The target is a cupin domain-containing protein from Lichenihabitans.

Target sequence: MSVVVSPVPIAVAKTGVPLTLAPIVPEWVVSGAPVARNAILSHSKDWTAFTMEWDCTTGEFDWFYDLDETVHILEGSVILDDGHGPARHLGVGDIVFFPAGSRVRWRVETYVHKLAFFRQPFPKAMSFGLKVTRRLNRMARSAMGRAPASSGKAKGVA

Starting nanobody, numbered sequentially along the chain: QVQLVESGGGLVQPRGSLRLSCAASGFTSNIFFMSWYRQAPGKEREMVSTIKLRDGATNYSDSVKGRFTISRDNAKNTVYLHMNSLKPEDTAVYYCNALGFSENPWGQGTQVTVSS

In silico complex, binder last:
């Protein structure tokens, strides 16, 4: 029997591809002159999810996340501070998840190289009862239905 | 940080044409894709077209392929949706979206109505 042909081809990539300059938003840089670069490795058909390779040199900056991002450190290290407890030192092999809406101080002492996976949070909530149930359970009395508007800021994924 | 403003919607007859514009402002250098989505009454928002800003590669939903064209004007930080051969089922609010490694803004939408 022949193999069933997949309706869509898979995408295969390796890390270590050439990276292109990807300047950090200048207003987000706290100190130093960090040089950031990236390359997109793959993406979903509708472009709501993608995989990226990124690196950055010495510097300190704030990052504001509109997307969910999962990071796997490939080389070097970074110190991350989201204001919830002590700053975290991440090195090779470490994994961190940044939920959309996060704000994180990055400190790169020498160099960091990461693989990243992004998903666009769905801006349209499903109209069925899940939204009603969550609204009935909410304790914080948040304003109904506000997706985080960009607060006049967008932020990079790192 | 990045803000998107759509324009160009309106009422049009079947087989007619429209051009939608999405003007981006703010720090746009880290935006990878700009896209058009649409949402018809009672339906979920669906992707219409996308353009990679670095190399100009485009993608289209099957329902618009051959009729719609996405393009960009880098000098104006503007993306266009050229809609030809419009059908009543193209009636929807059209939204612009930008997707970068930190930024995912949406515009407020522009109504397109194709009379039946």

Every structure and binding outcome here is predicted by computation, and none has been measured.

## Step 1: F33Y and S102G

Together, F33Y and S102G are predicted to be damaging. In the starting nanobody, Phe33 in CDR1 rests against target Trp47, while Ser102 in CDR3 touches target Trp28 and Trp63 and shares a backbone hydrogen bond with target Asp66. The variant cannot be placed reliably, and neither mutation can be blamed alone.

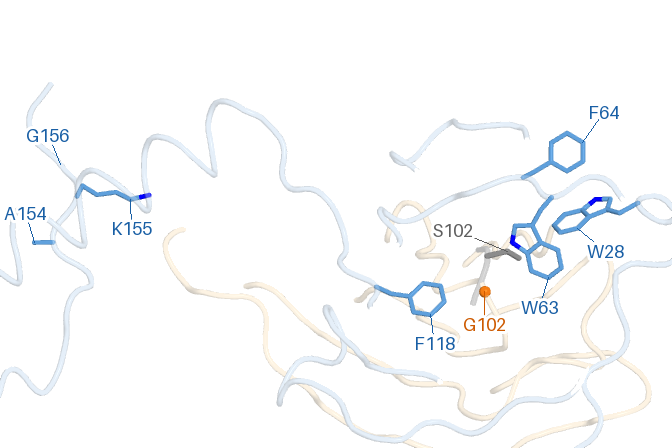
S102G near target Trp28, Trp63 and Phe64, with the old side chain gray, the new residue orange and target residues blue. Only one of the repeated predictions is pictured each time, with dashes for its possible hydrogen bonds; the discussion ignores those that don't recur across predictions.

## Step 2: F33D and N97S

Combining F33D with N97S is also predicted to be damaging. No dependable pose emerges, but aspartate would put a charge against the ring of target Trp47, and serine may be too short to keep the hydrogen bond from CDR3 Asn97 to target Gln120.

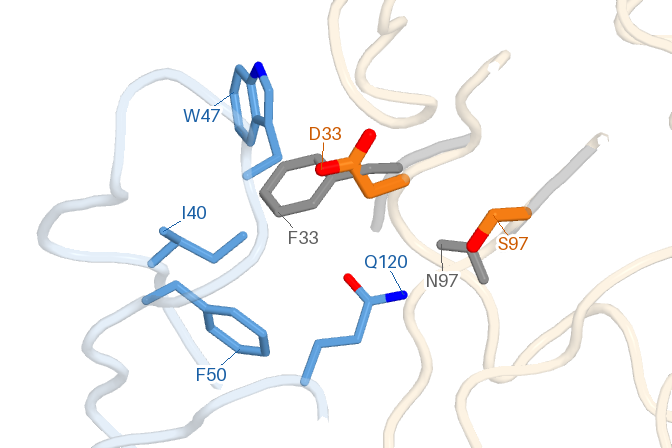
F33D and N97S overlaid on the earlier pose, with target Trp47 and Gln120.

## Step 3: F32I and L99G

The pair F32I and L99G is predicted to be damaging. Phe32 in CDR1 covers target Ile40, Phe50 and Met52, and Leu99 in CDR3 meets target Phe50, Leu67 and Gln120. The new contacts are uncertain, although both mutations remove nonpolar bulk and could leave this patch poorly filled.

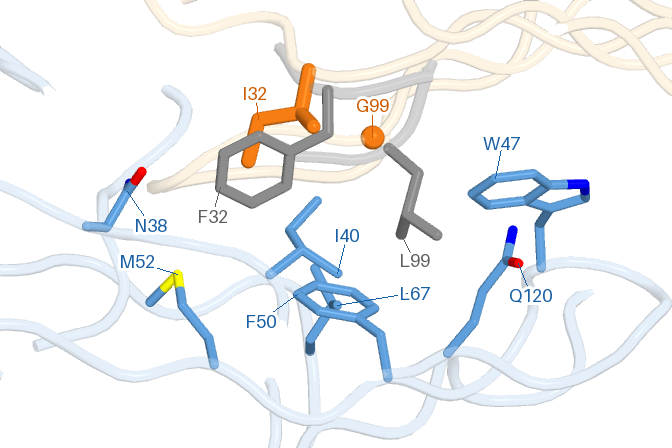
F32I and L99G superimposed on the earlier pose, among target Ile40, Phe50, Met52 and Leu67.

## Step 4: L99G and S102P

L99G with S102P is predicted to be damaging, so the starting design remains the incumbent, the best so far. Without a trustworthy pose, the reasons are inferred: glycine gives up the leucine's packing, and proline restricts the loop and has no backbone NH to offer target Asp66.

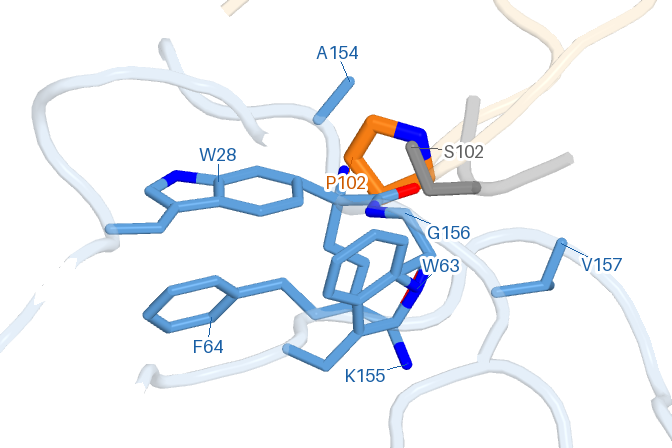
S102P laid onto the earlier pose, beside target Trp28, Trp63 and Phe64.

## Step 5: F33V

F33V is predicted to be advantageous and enters the incumbent. Valine keeps the contact with target Trp47 as the nanobody shifts. Binder Phe32 trades target Met52 for Trp47, binder Met47 reaches target Asp46, and binder Asn59 now leans on target Lys45 instead of hydrogen bonding to its backbone. A compact hydrophobic residue may let the surfaces settle better around the tryptophan.

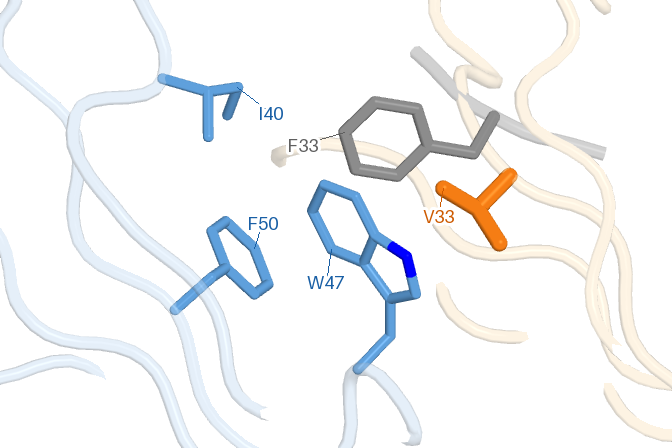
F33V with target Ile40, Trp47 and Phe50.

## Step 6: F32M and S102Y

Adding F32M and S102Y is predicted to be severely damaging, and the binding mode becomes uncertain. Flexible methionine replaces a ring that lay against target Ile40, Trp47 and Phe50. Tyrosine may also be too large for the serine's place beside target Trp28 and Trp63.

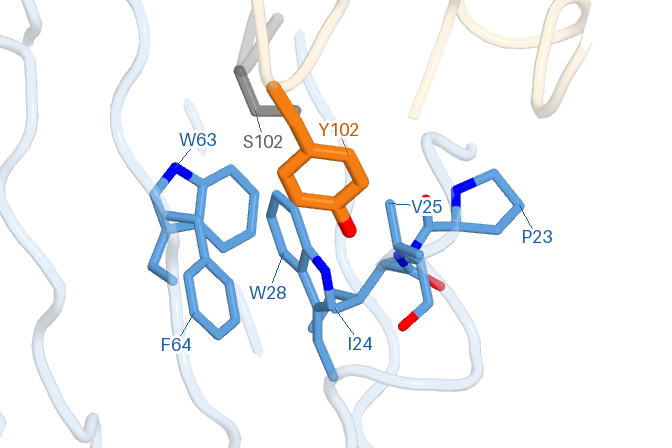
S102Y overlaid on the earlier pose, near target Val25, Trp28 and Trp63.

## Step 7: N30L

On its own, N30L is predicted to be strongly damaging. Asn30 in CDR1 hydrogen bonds to the backbone of target Pro23. Leucine is similar in size, but its side chain cannot make that bond, which may explain why no convincing pose appears.

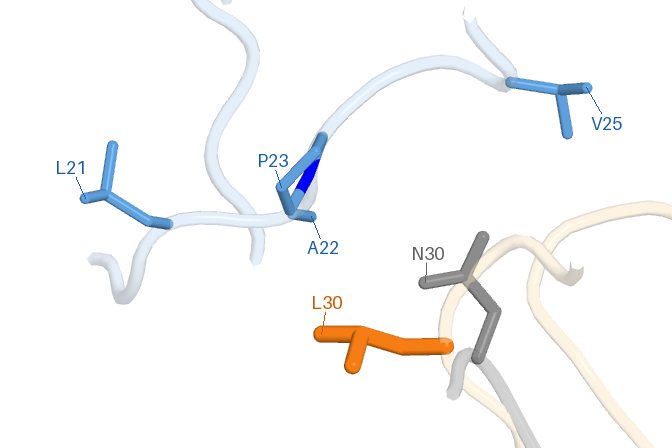
N30L beside target Ala22, Pro23 and Val25.

## Step 8: S29A and F101E

S29A plus F101E is predicted to be advantageous, and both carry forward. Position 29 in CDR1 has no consistent target contact before or after. In CDR3, Phe101 lay against target Ala22, Asn38 and Met52, whereas Glu101 hydrogen bonds to target Asn38 and Trp54 while touching Met52 and Trp63. The pose adjusts, bringing binder Phe27 onto target Pro23.

Glutamate seems to suit a site that mixes nonpolar surface with hydrogen bond donors, although its effect is not separated from that of S29A.

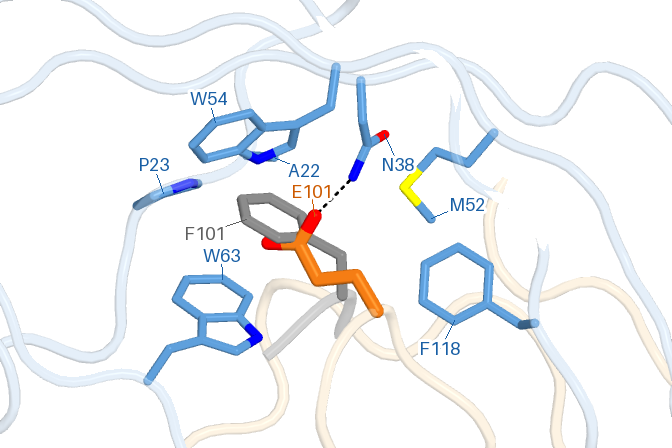
F101E among target Asn38, Met52, Trp54 and Trp63.

## Step 9: F32L and K52F

The combination of F32L and K52F is predicted to be highly advantageous and becomes the incumbent. Binder Phe32 was lying against target Ile40, Phe50 and Met52, while Leu32 only grazes target Asn38, Ile40 and Met52. In CDR2, Lys52 contacted target His43 and Trp47, and Phe52 now sits on target Ile40 and Trp47.

As the pose moves, binder Arg54 meets target Thr20, the backbone of binder Tyr60 hydrogen bonds to target Lys45, and binder Ser102 bonds to the backbone of target Phe64. The new ring may take over hydrophobic surface vacated at position 32, but the credit belongs to the pair.

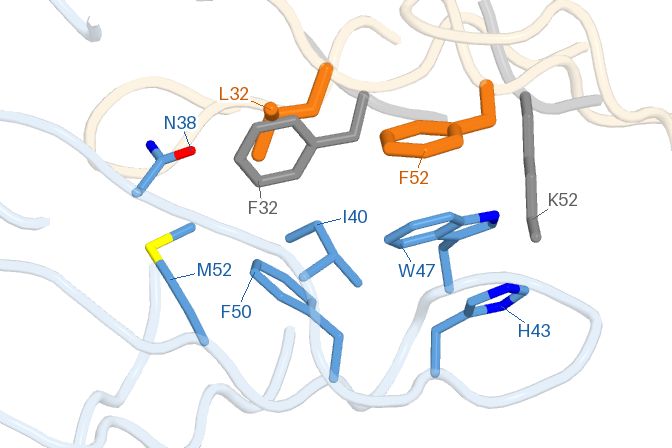
F32L and K52F with target Ile40, His43, Trp47 and Met52.

## Step 10: S102G

Tested alone, S102G is predicted to be damaging. Binder Ser102 touched target Trp28 and Trp63 and hydrogen bonded to the backbones of target Phe64 and Asp66. In a shifted pose, glycine instead makes a backbone bond to target Lys155, apparently a poor exchange.

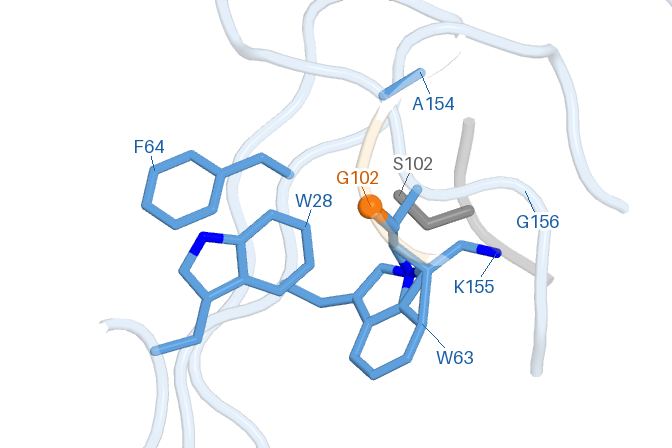
S102G with target Trp28, Trp63, Phe64 and Lys155.

## Step 11: V33L and L99V

Introducing V33L and L99V is predicted to be very damaging. Binder Val33 and Leu99 both touch target Trp47, and Leu99 also reaches target Phe50 and Leu67. The swap preserves overall hydrophobicity yet leaves no reliable pose, suggesting that side chain shape matters here.

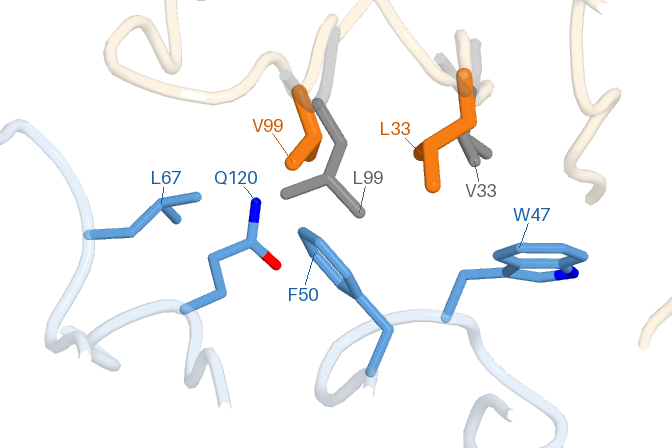
V33L and L99V around target Trp47, Phe50 and Leu67.

## Step 12: L32M and R54L

L32M with R54L is predicted to be damaging. Binder Met32 makes fuller contact than leucine did, against target Ile40, Phe50 and Met52. However, Leu54 in CDR2 loses the arginine's contact with target Thr20 and its hydrogen bond to target Asn38, and binder Ser102 loses its bond to target Phe64. These losses probably outweigh the added packing.

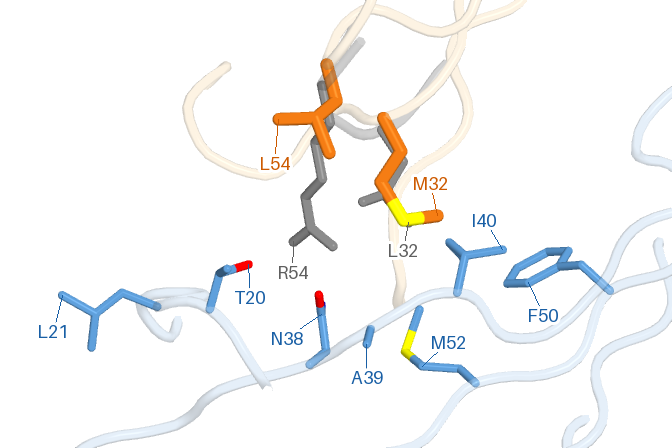
L32M and R54L near target Thr20, Asn38, Ile40 and Met52.

## Step 13: N59S and E101D

Jointly, N59S and E101D are predicted to be severely damaging. Both shorten a side chain, and the resulting pose is unresolved. Serine in CDR2 may lose touch with target Lys45, while aspartate keeps its charge but may fall short of target Asn38 and Trp54.

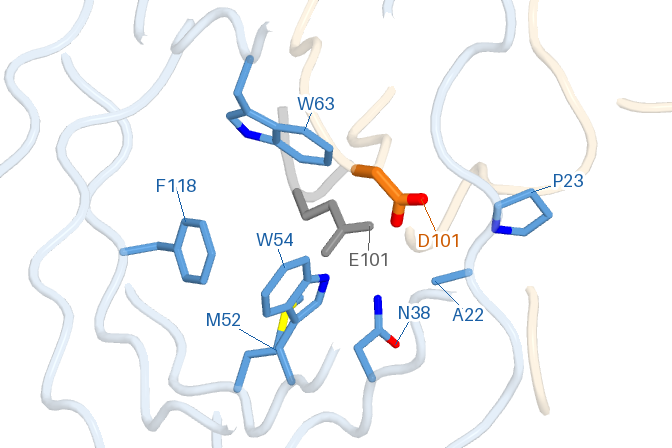
E101D superimposed on the earlier pose, with target Asn38, Trp54 and Trp63.

## Step 14: V33L

By itself, V33L is predicted to be strongly damaging. Leucine still touches target Trp47, but the nanobody moves. Binder Leu32 gains packing with target Ile40 and Phe50, and binder Gln39 with target Val132. Meanwhile, binder Asn30 loses packing with target Pro23, and binder Met47 with target Lys45 and Asp46. The longer side chain may push the interface out of its better fit.

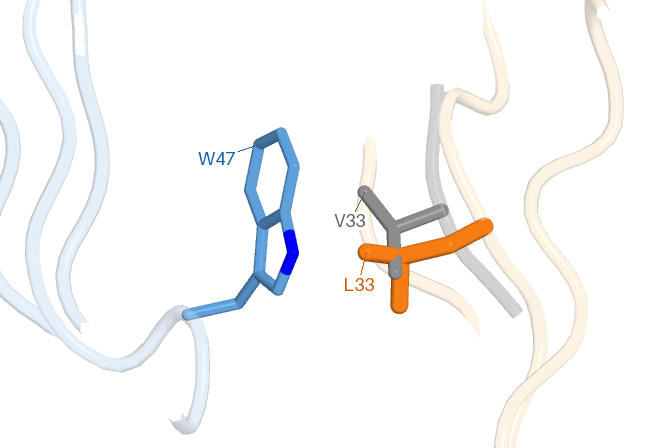
V33L against target Trp47.

## Step 15: L99V

The single mutation L99V is predicted to be highly damaging. The model offers no dependable placement, but valine is shorter and branches nearer the backbone, so it probably cannot span target Trp47, Phe50 and Leu67 as leucine does.

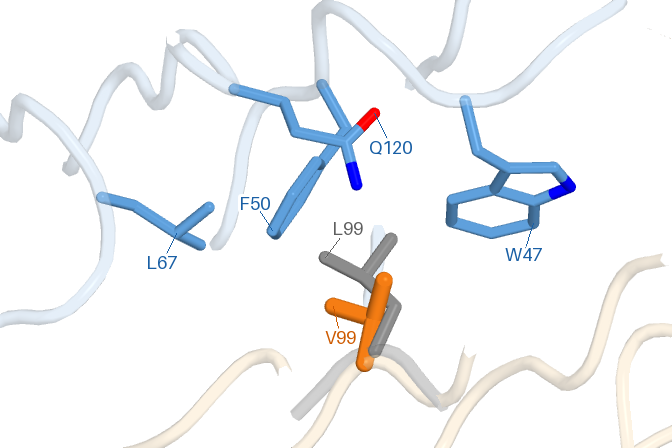
L99V laid onto the earlier pose, with target Trp47, Phe50 and Leu67.

## The final design

The best design is the incumbent from step 9, which carries S29A, F32L, F33V, K52F and F101E. It is predicted to be far better than the start, with a confidently modelled interface.

Final sequence: QVQLVESGGGLVQPRGSLRLSCAASGFTANILVMSWYRQAPGKEREMVSTIFLRDGATNYSDSVKGRFTISRDNAKNTVYLHMNSLKPEDTAVYYCNALGESENPWGQGTQVTVSS

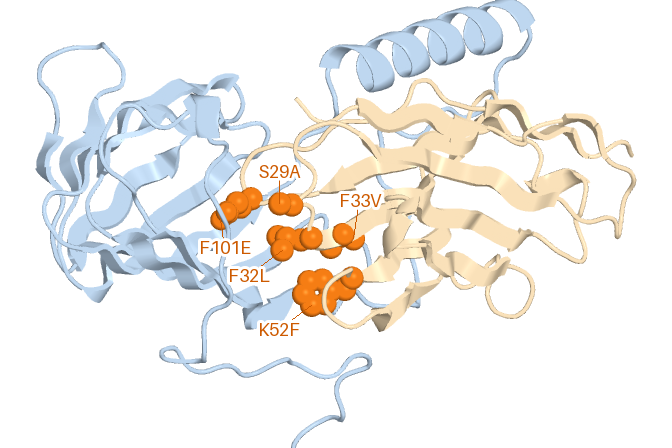
The final complex, with the target pale blue, the binder pale orange and side chains that differ from the start as orange spheres.

## What this target wants

The predictions favor carefully sized hydrophobic residues around target Trp47: compact valine at binder position 33, leucine at 99, and phenylalanine at 52 alongside leucine at 32. Binder Phe27 adds aromatic packing along target Pro23 to Pro26.

Elsewhere they favor polar groups with the reach to hydrogen bond. Binder Glu101 engages target Asn38 and Trp54, binder Arg54 engages target Asn38, and binder Asn30 holds the backbone of target Pro23. In CDR3, small Ser102 bonds to target Phe64 and Asp66, and Asn104 to target Asp66 and Gln120. Framework Tyr37, Met47, Tyr60 and Asp62 meet target Lys45 or Asp46, though no step tests them.

The predictions argue against leucine at binder position 30 or 33, a shorter side chain at 99, and glycine at 102. Polar residues at 33, leucine at 54, aspartate at 101, and proline or tyrosine at 102 also look unfavorable, but that evidence comes only from paired mutations.